Designing a nanobody against a Pseudonocardia DUF222 protein

Our target is a DUF222 domain-containing protein from Pseudonocardia, and the sequence here may be just one domain of it. The site combines several helices with loops that include the N-terminal stretch.

Target sequence: MSPSTNQPLLTPRHLAMLRAVAAGRGEALCGCEPDLLIDGRFCDHLATHELFHAGLIITAEPGPIGRRVAADITDIGRQALTVA

Starting nanobody: QVQLVESGGGLVQAGGSLRLSCAASGITLSDYYNGWYRQAPGKERELVAGITPGIAFTYYADSVKGRFTISRDNAKNTVYLQMNSLKPEDTAVYYCAAKDDPRGEYDYWGQGTQVTVSS

Structure prediction before any mutation:
Amino acid sequence: MSPSTNQPLLTPRHLAMLRAVAAGRGEALCGCEPDLLIDGRFCDHLATHELFHAGLIITAEPGPIGRRVAADITDIGRQALTVA
Amino acid sequence: QVQLVESGGGLVQAGGSLRLSCAASGITLSDYYNGWYRQAPGKERELVAGITPGIAFTYYADSVKGRFTISRDNAKNTVYLQMNSLKPEDTAVYYCAAKDDPRGEYDYWGQGTQVTVSS
Repeated sequence: MSPSTNQPLLTPRHLAMLRAVAAGRGEALCGCEPDLLIDGRFCDHLATHELFHAGLIITAEPGPIGRRVAADITDIGRQALTVA
Repeated sequence: QVQLVESGGGLVQAGGSLRLSCAASGITLSDYYNGWYRQAPGKERELVAGITPGIAFTYYADSVKGRFTISRDNAKNTVYLQMNSLKPEDTAVYYCAAKDDPRGEYDYWGQGTQVTVSS
């Protein structure tokens, strides 16, 4: 069976990023498509987009383009960690 | 103009199955949180199941886990609720809903479809 459906799936990379954000190690670089930093290093751009788009992570506060703010895990994001 | 239309409700005996559908127009469902809610007479509307935009991560109320499955067909712009092992307690009007903000209220609601489970 083809692994491709018409929907992307959570990967181990997504889960590792979620665990790091839940541990308070995440910052977001504000913008239309926020970037995520874990321990000061940029994460994979596609995985970051997917996590923000699905609402599993969110910026802790609004900020102008280019400002770094804390990244937070959402309630739905925490549920993803308990299922995994 | 956004429209969500539920179908598939009806009368079924306990232990039976039903599949609800919610066809959307005016929005692309995969960009939205999609949810099924239900409301029994005299009770508050409650979340039954949800699916996230983009990544199809699904989540369920404890009362339906293992019995109900939410899914989305992006090509048909339709979300489904497969309801198995139905109980009389599942009797309610079932509503499809959509929102684009994880912290916000649901912006769009269907008119609902009645599900009645007889003992």

Residues are numbered sequentially along each chain, without an antibody scheme. At the start, the binder's CDR2 supplies most of the contacts, reaching from target Q7 and P8 across A54 to I76 and A80, with CDR1 and CDR3 alongside. Each design modifies the running best and is compared with it. All the structures and outcomes we discuss are computed predictions, not measurements.

1. We begin in CDR1 with Y33→F, which ranks higher and becomes the running best. The tyrosine hydrogen-bonds to the backbone of target A54 and G55. Phenylalanine gives up those bonds but still rests against A54 and I76, and now against G55, suggesting that the ring is the useful part.

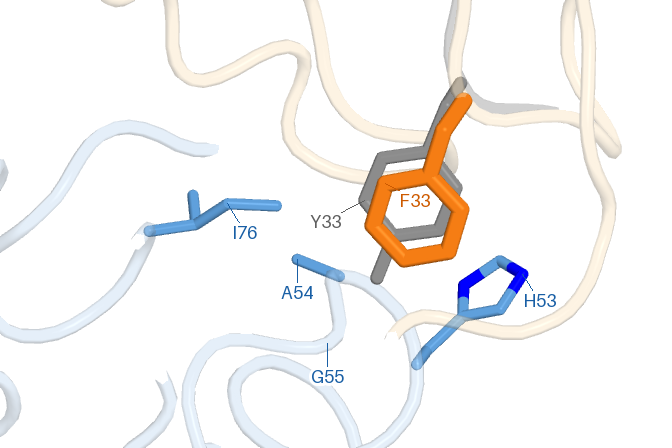
Y33→F beside target A54, G55 and I76, with the old side chain gray, the new one orange and target residues blue. Throughout, dashed lines are the polar contacts of just the one model drawn; the text counts only contacts that most of the models share.

2. In CDR2, T52→V is predicted to be beneficial, and we keep it. Threonine contacts target A54, while valine reaches I76 as well. Replacing a hydroxyl with a methyl preserves the branched shape and probably suits these nonpolar neighbours better.

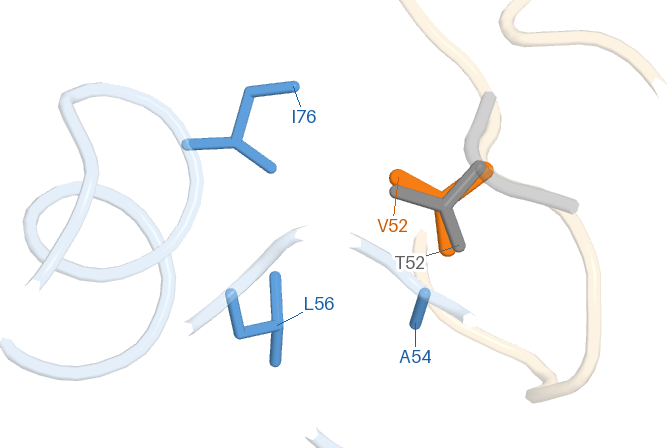
T52→V with target A54, L56 and I76.

3. A56→S is predicted to be neutral, so alanine stays. Both versions of this CDR2 residue form a backbone-to-backbone hydrogen bond with target P8, an interaction that has no need of the added hydroxyl.

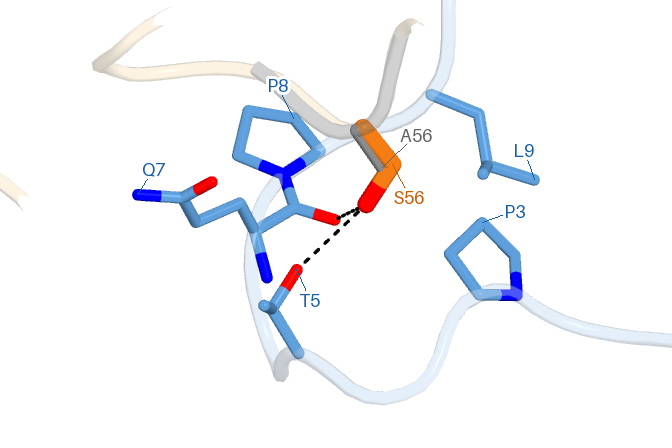
A56→S near target Q7, P8 and L9.

4. With A56→G, the modelled interaction gets weaker. The bond to target P8 disappears, the binder shifts, and its F57 loses target Q79. Glycine has the same backbone bonding groups, so its extra flexibility is the likely problem.

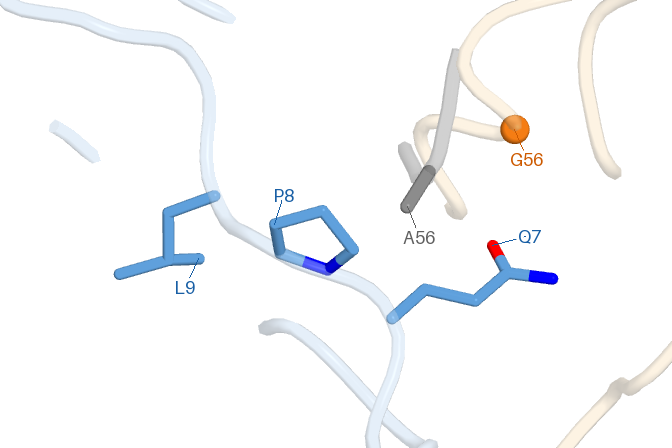
A56→G near target Q7, P8 and L9.

5. Further along CDR2, Y59→W ranks lower. Tyrosine lies against target I76 and Q79; tryptophan adds a hydrogen bond to Q79 but leaves I76. Binder F33 also loses target A54 and G55, so the larger ring may disturb the surrounding fit.

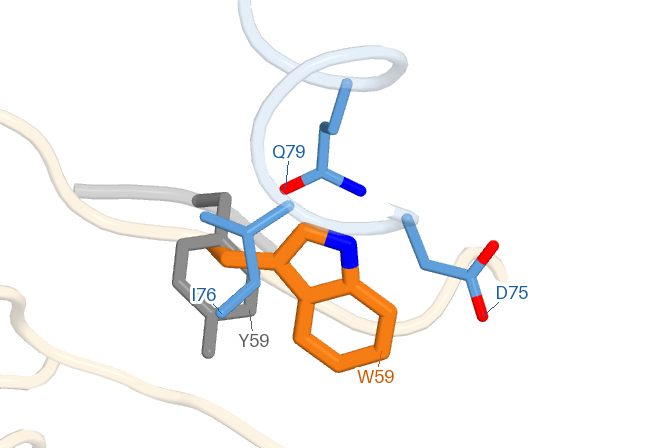
Y59→W with target D75, I76 and Q79.

6. P53→H, also in CDR2, is predicted to be deleterious. Proline sits on target A54, whereas histidine meets the target's own H53. The backbone of binder Y60 gains a hydrogen bond to target Q79, but binder F33 comes away from target G55 and I76. Compact proline seems to seat the loop better.

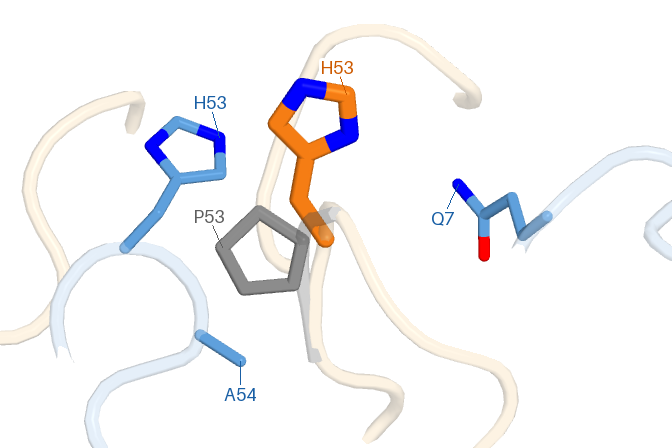
Binder P53→H with target Q7, H53 and A54.

7. The pair A56→R + D101→T ranks about level with the running best and is not carried forward. Arginine retains the backbone bond to target P8, adds contacts with T5, Q7 and L9, and hydrogen-bonds to the Q7 backbone. In CDR3, neither residue at binder position 101 engages the target consistently. Notice that the extra contacts bring no net gain.

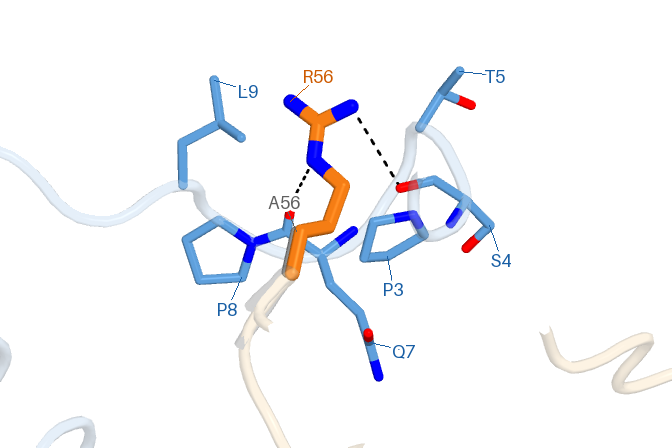
A56→R with target T5, Q7, P8 and L9.

8. I55→N makes the modelled interaction much weaker. This CDR2 isoleucine nestles among target P8, L10, A54 and L56, while asparagine only grazes P8. The binder moves, making some new contacts but losing others, including its backbone bond to P8. A polar amide appears poorly matched to this hydrophobic patch.

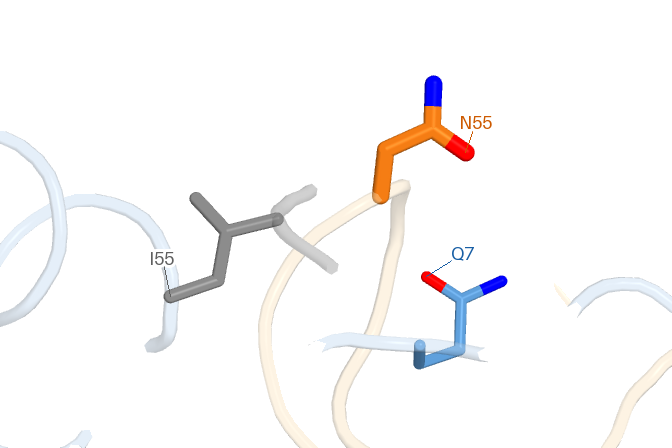
I55→N near target Q7, with the old binder laid onto the new pose.

9. I55→L + D101→T ranks higher, and both substitutions enter the running best. Leucine keeps target P8 and A54 but drops L10 and L56, and binder position 101 still has no stable partner. The contacts do not explain the gain, and we cannot assign it to either substitution alone.

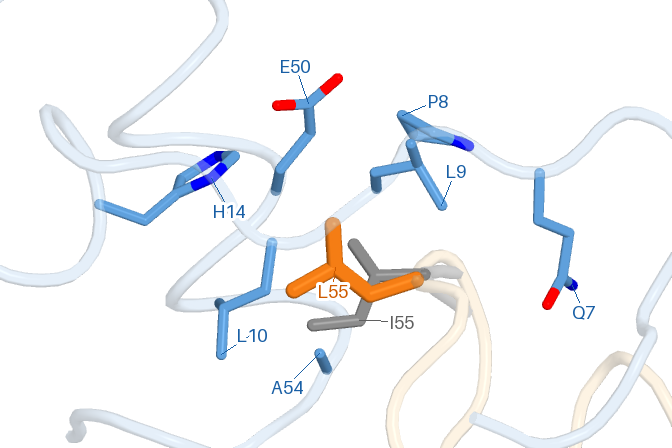
I55→L with target P8, L10, E50 and A54.

10. Back in CDR1, S30→R leaves the ranking essentially unchanged, and serine stays. Serine makes no lasting contact and arginine merely brushes target Q7, as we might expect at the edge of an interface.

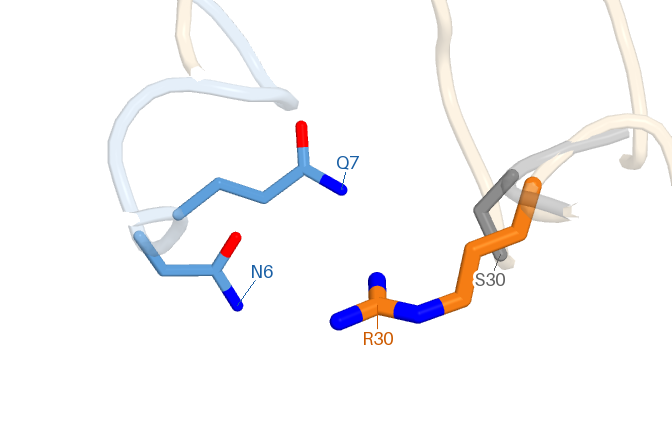
S30→R near target N6 and Q7.

11. Y59→E is predicted to be deleterious. Glutamate still touches target I76 and Q79, and binder P102 picks up target T74, but binder F33 loses target A54 and G55. A charged, flexible chain is probably a poorer cover for I76 than the tyrosine ring.

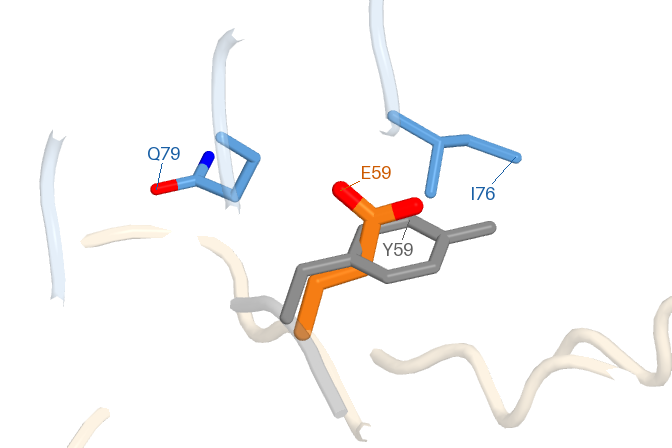
Y59→E with target I76 and Q79.

12. The design with G54→A in CDR2 ranks far lower. Glycine only skims target Q7, P8 and H53, while alanine presses against target H53 and A54. The added methyl may crowd this close approach, or the turn may need backbone angles that favor glycine; the contacts alone cannot tell us.

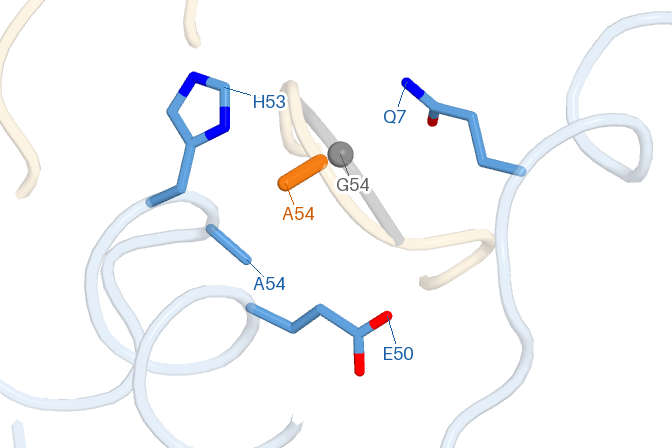
Binder G54→A with target Q7, E50, H53 and A54.

13. The reversion V52→T is predicted to be strongly deleterious. Threonine touches target A54 and I76 just as valine does, yet the binder repositions. Its P53 leaves target A54, and its L55 and A56 lose their hold on target P8. As in design 2, a nonpolar side chain seems preferable here, perhaps because it helps position the whole loop.

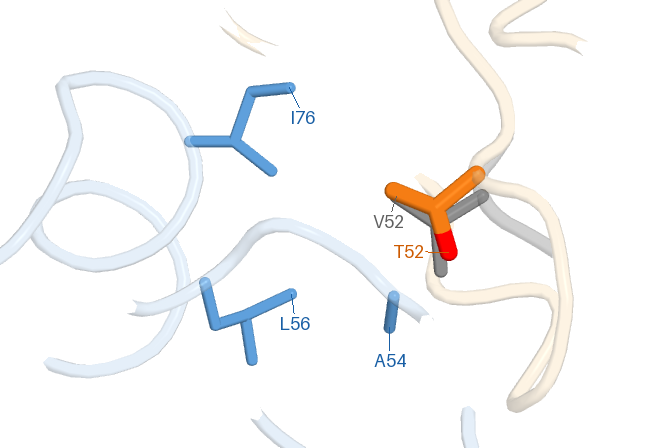
V52→T with target A54, L56 and I76.

14. With L55→F, the modelled interaction gets far weaker. Phenylalanine keeps leucine's partners, target P8 and A54, and adds L9, L10, H14 and E50, while binder P102 loses target I58. Despite its wider reach, the rigid ring may be too bulky to settle well here.

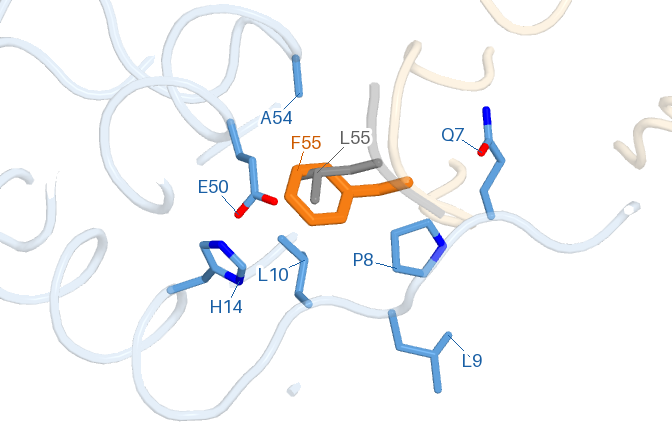
L55→F with target P8, L9, L10, H14, E50 and A54.

15. F33→Y + A56→P ranks far lower. Beforehand, binder F33 rests on target A54, G55 and I76, while binder A56 touches target L9 and bonds to P8. Afterwards, the binder cannot be placed reliably. Proline lacks a backbone NH and could disrupt that bond, but tyrosine was already the less favored residue at 33, so either or both may be responsible.

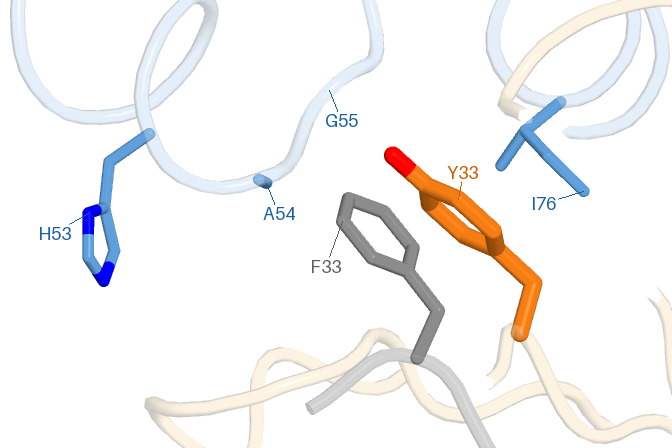
F33→Y with target H53, A54, G55 and I76.

16. P53→L weakens the modelled interaction. Proline contacts target H53 and A54, and leucine keeps only H53. New contacts form elsewhere with target Q79 and V83, but binder F33 loses target A54, G55 and I76. This echoes the histidine result and suggests that larger residues here displace F33.

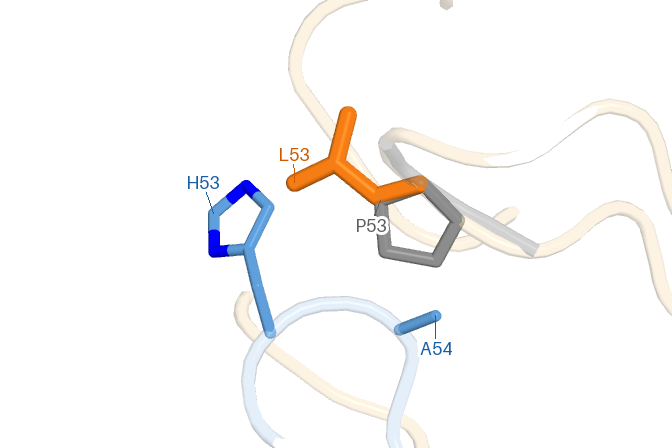
Binder P53→L with target H53 and A54.

17. In CDR3, P102→I strengthens the modelled interaction and joins the running best. Proline lies against target G55 and I58, whereas isoleucine meets target H53. Binder T101 now hydrogen-bonds to that histidine's backbone; in the framework, L47 reaches target I76 and the Y60 backbone bonds to target Q79. Binder F33 loses target A54 and G55, and binder R103 loses target I58. Removing proline's constraint may let CDR3 find a better overall arrangement.

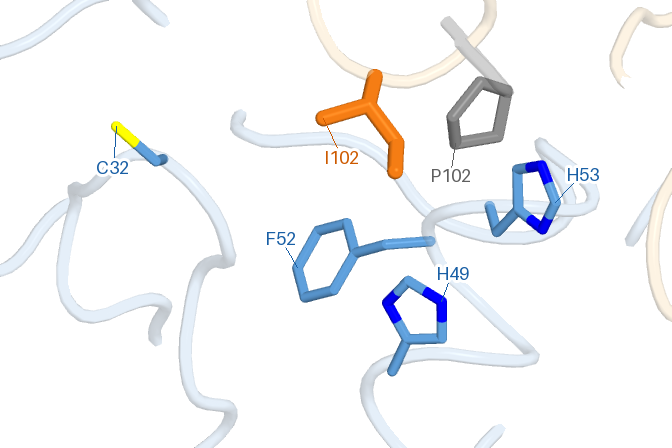
P102→I with target C32, H49, F52 and H53, with the old binder laid onto the new pose.

18. Y59→R is predicted to be highly deleterious. Tyrosine covers target I76 and Q79, but the arginine design yields no dependable binding pose, so we have no new contacts to read. Together with tryptophan and glutamate, it suggests that this position prefers an uncharged ring of tyrosine's size.

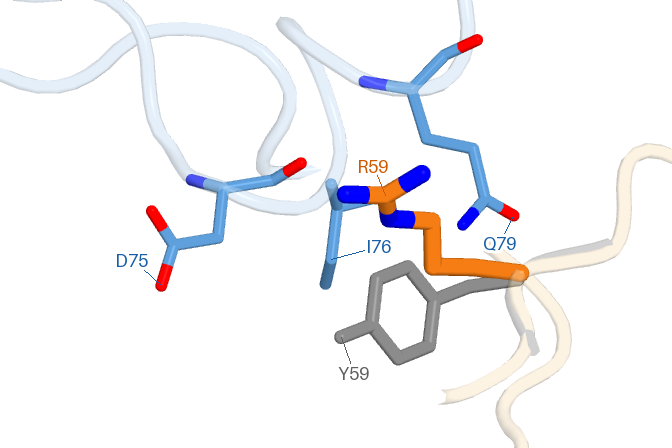
Y59→R with target D75, I76 and Q79, with the variant laid onto the earlier design's pose.

The overall best is design 17, carrying Y33→F + T52→V + I55→L + D101→T + P102→I. It ranks far higher than the start, and its interface is predicted with confidence.

Final nanobody: QVQLVESGGGLVQAGGSLRLSCAASGITLSDYFNGWYRQAPGKERELVAGIVPGLAFTYYADSVKGRFTISRDNAKNTVYLQMNSLKPEDTAVYYCAAKDTIRGEYDYWGQGTQVTVSS

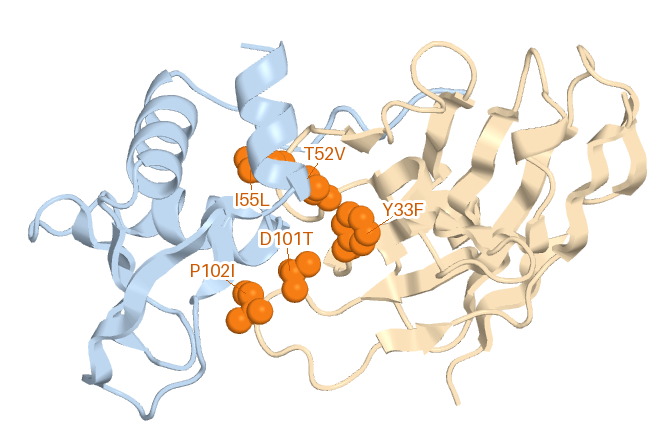
The whole final complex, with the target pale blue, the binder pale orange and side chains that differ from the start as orange spheres.

So what does this target want from a binder? The predictions favor a closely fitted, largely nonpolar CDR2. Around target A54, that means valine at binder position 52, proline at 53, glycine at 54 and an aliphatic residue such as leucine at 55, which also reaches target P8. Binder position 56 bonds to P8 through its backbone and accepts alanine or serine. Binder F33, F57 and Y59 gather aromatic rings around target I76, although F57 itself is never varied. In CDR3, the predictions favor isoleucine at 102 against target H53, with the neighbouring T101 bonding to the target backbone.

They disfavor polar residues at binder positions 52 and 55, added bulk at 53 and 54, phenylalanine at 55, glycine at 56, the tyrosine hydroxyl at 33, and a charge or larger ring at 59. Overall, they favor side chains of suitable size and polarity over those that simply touch more of the target.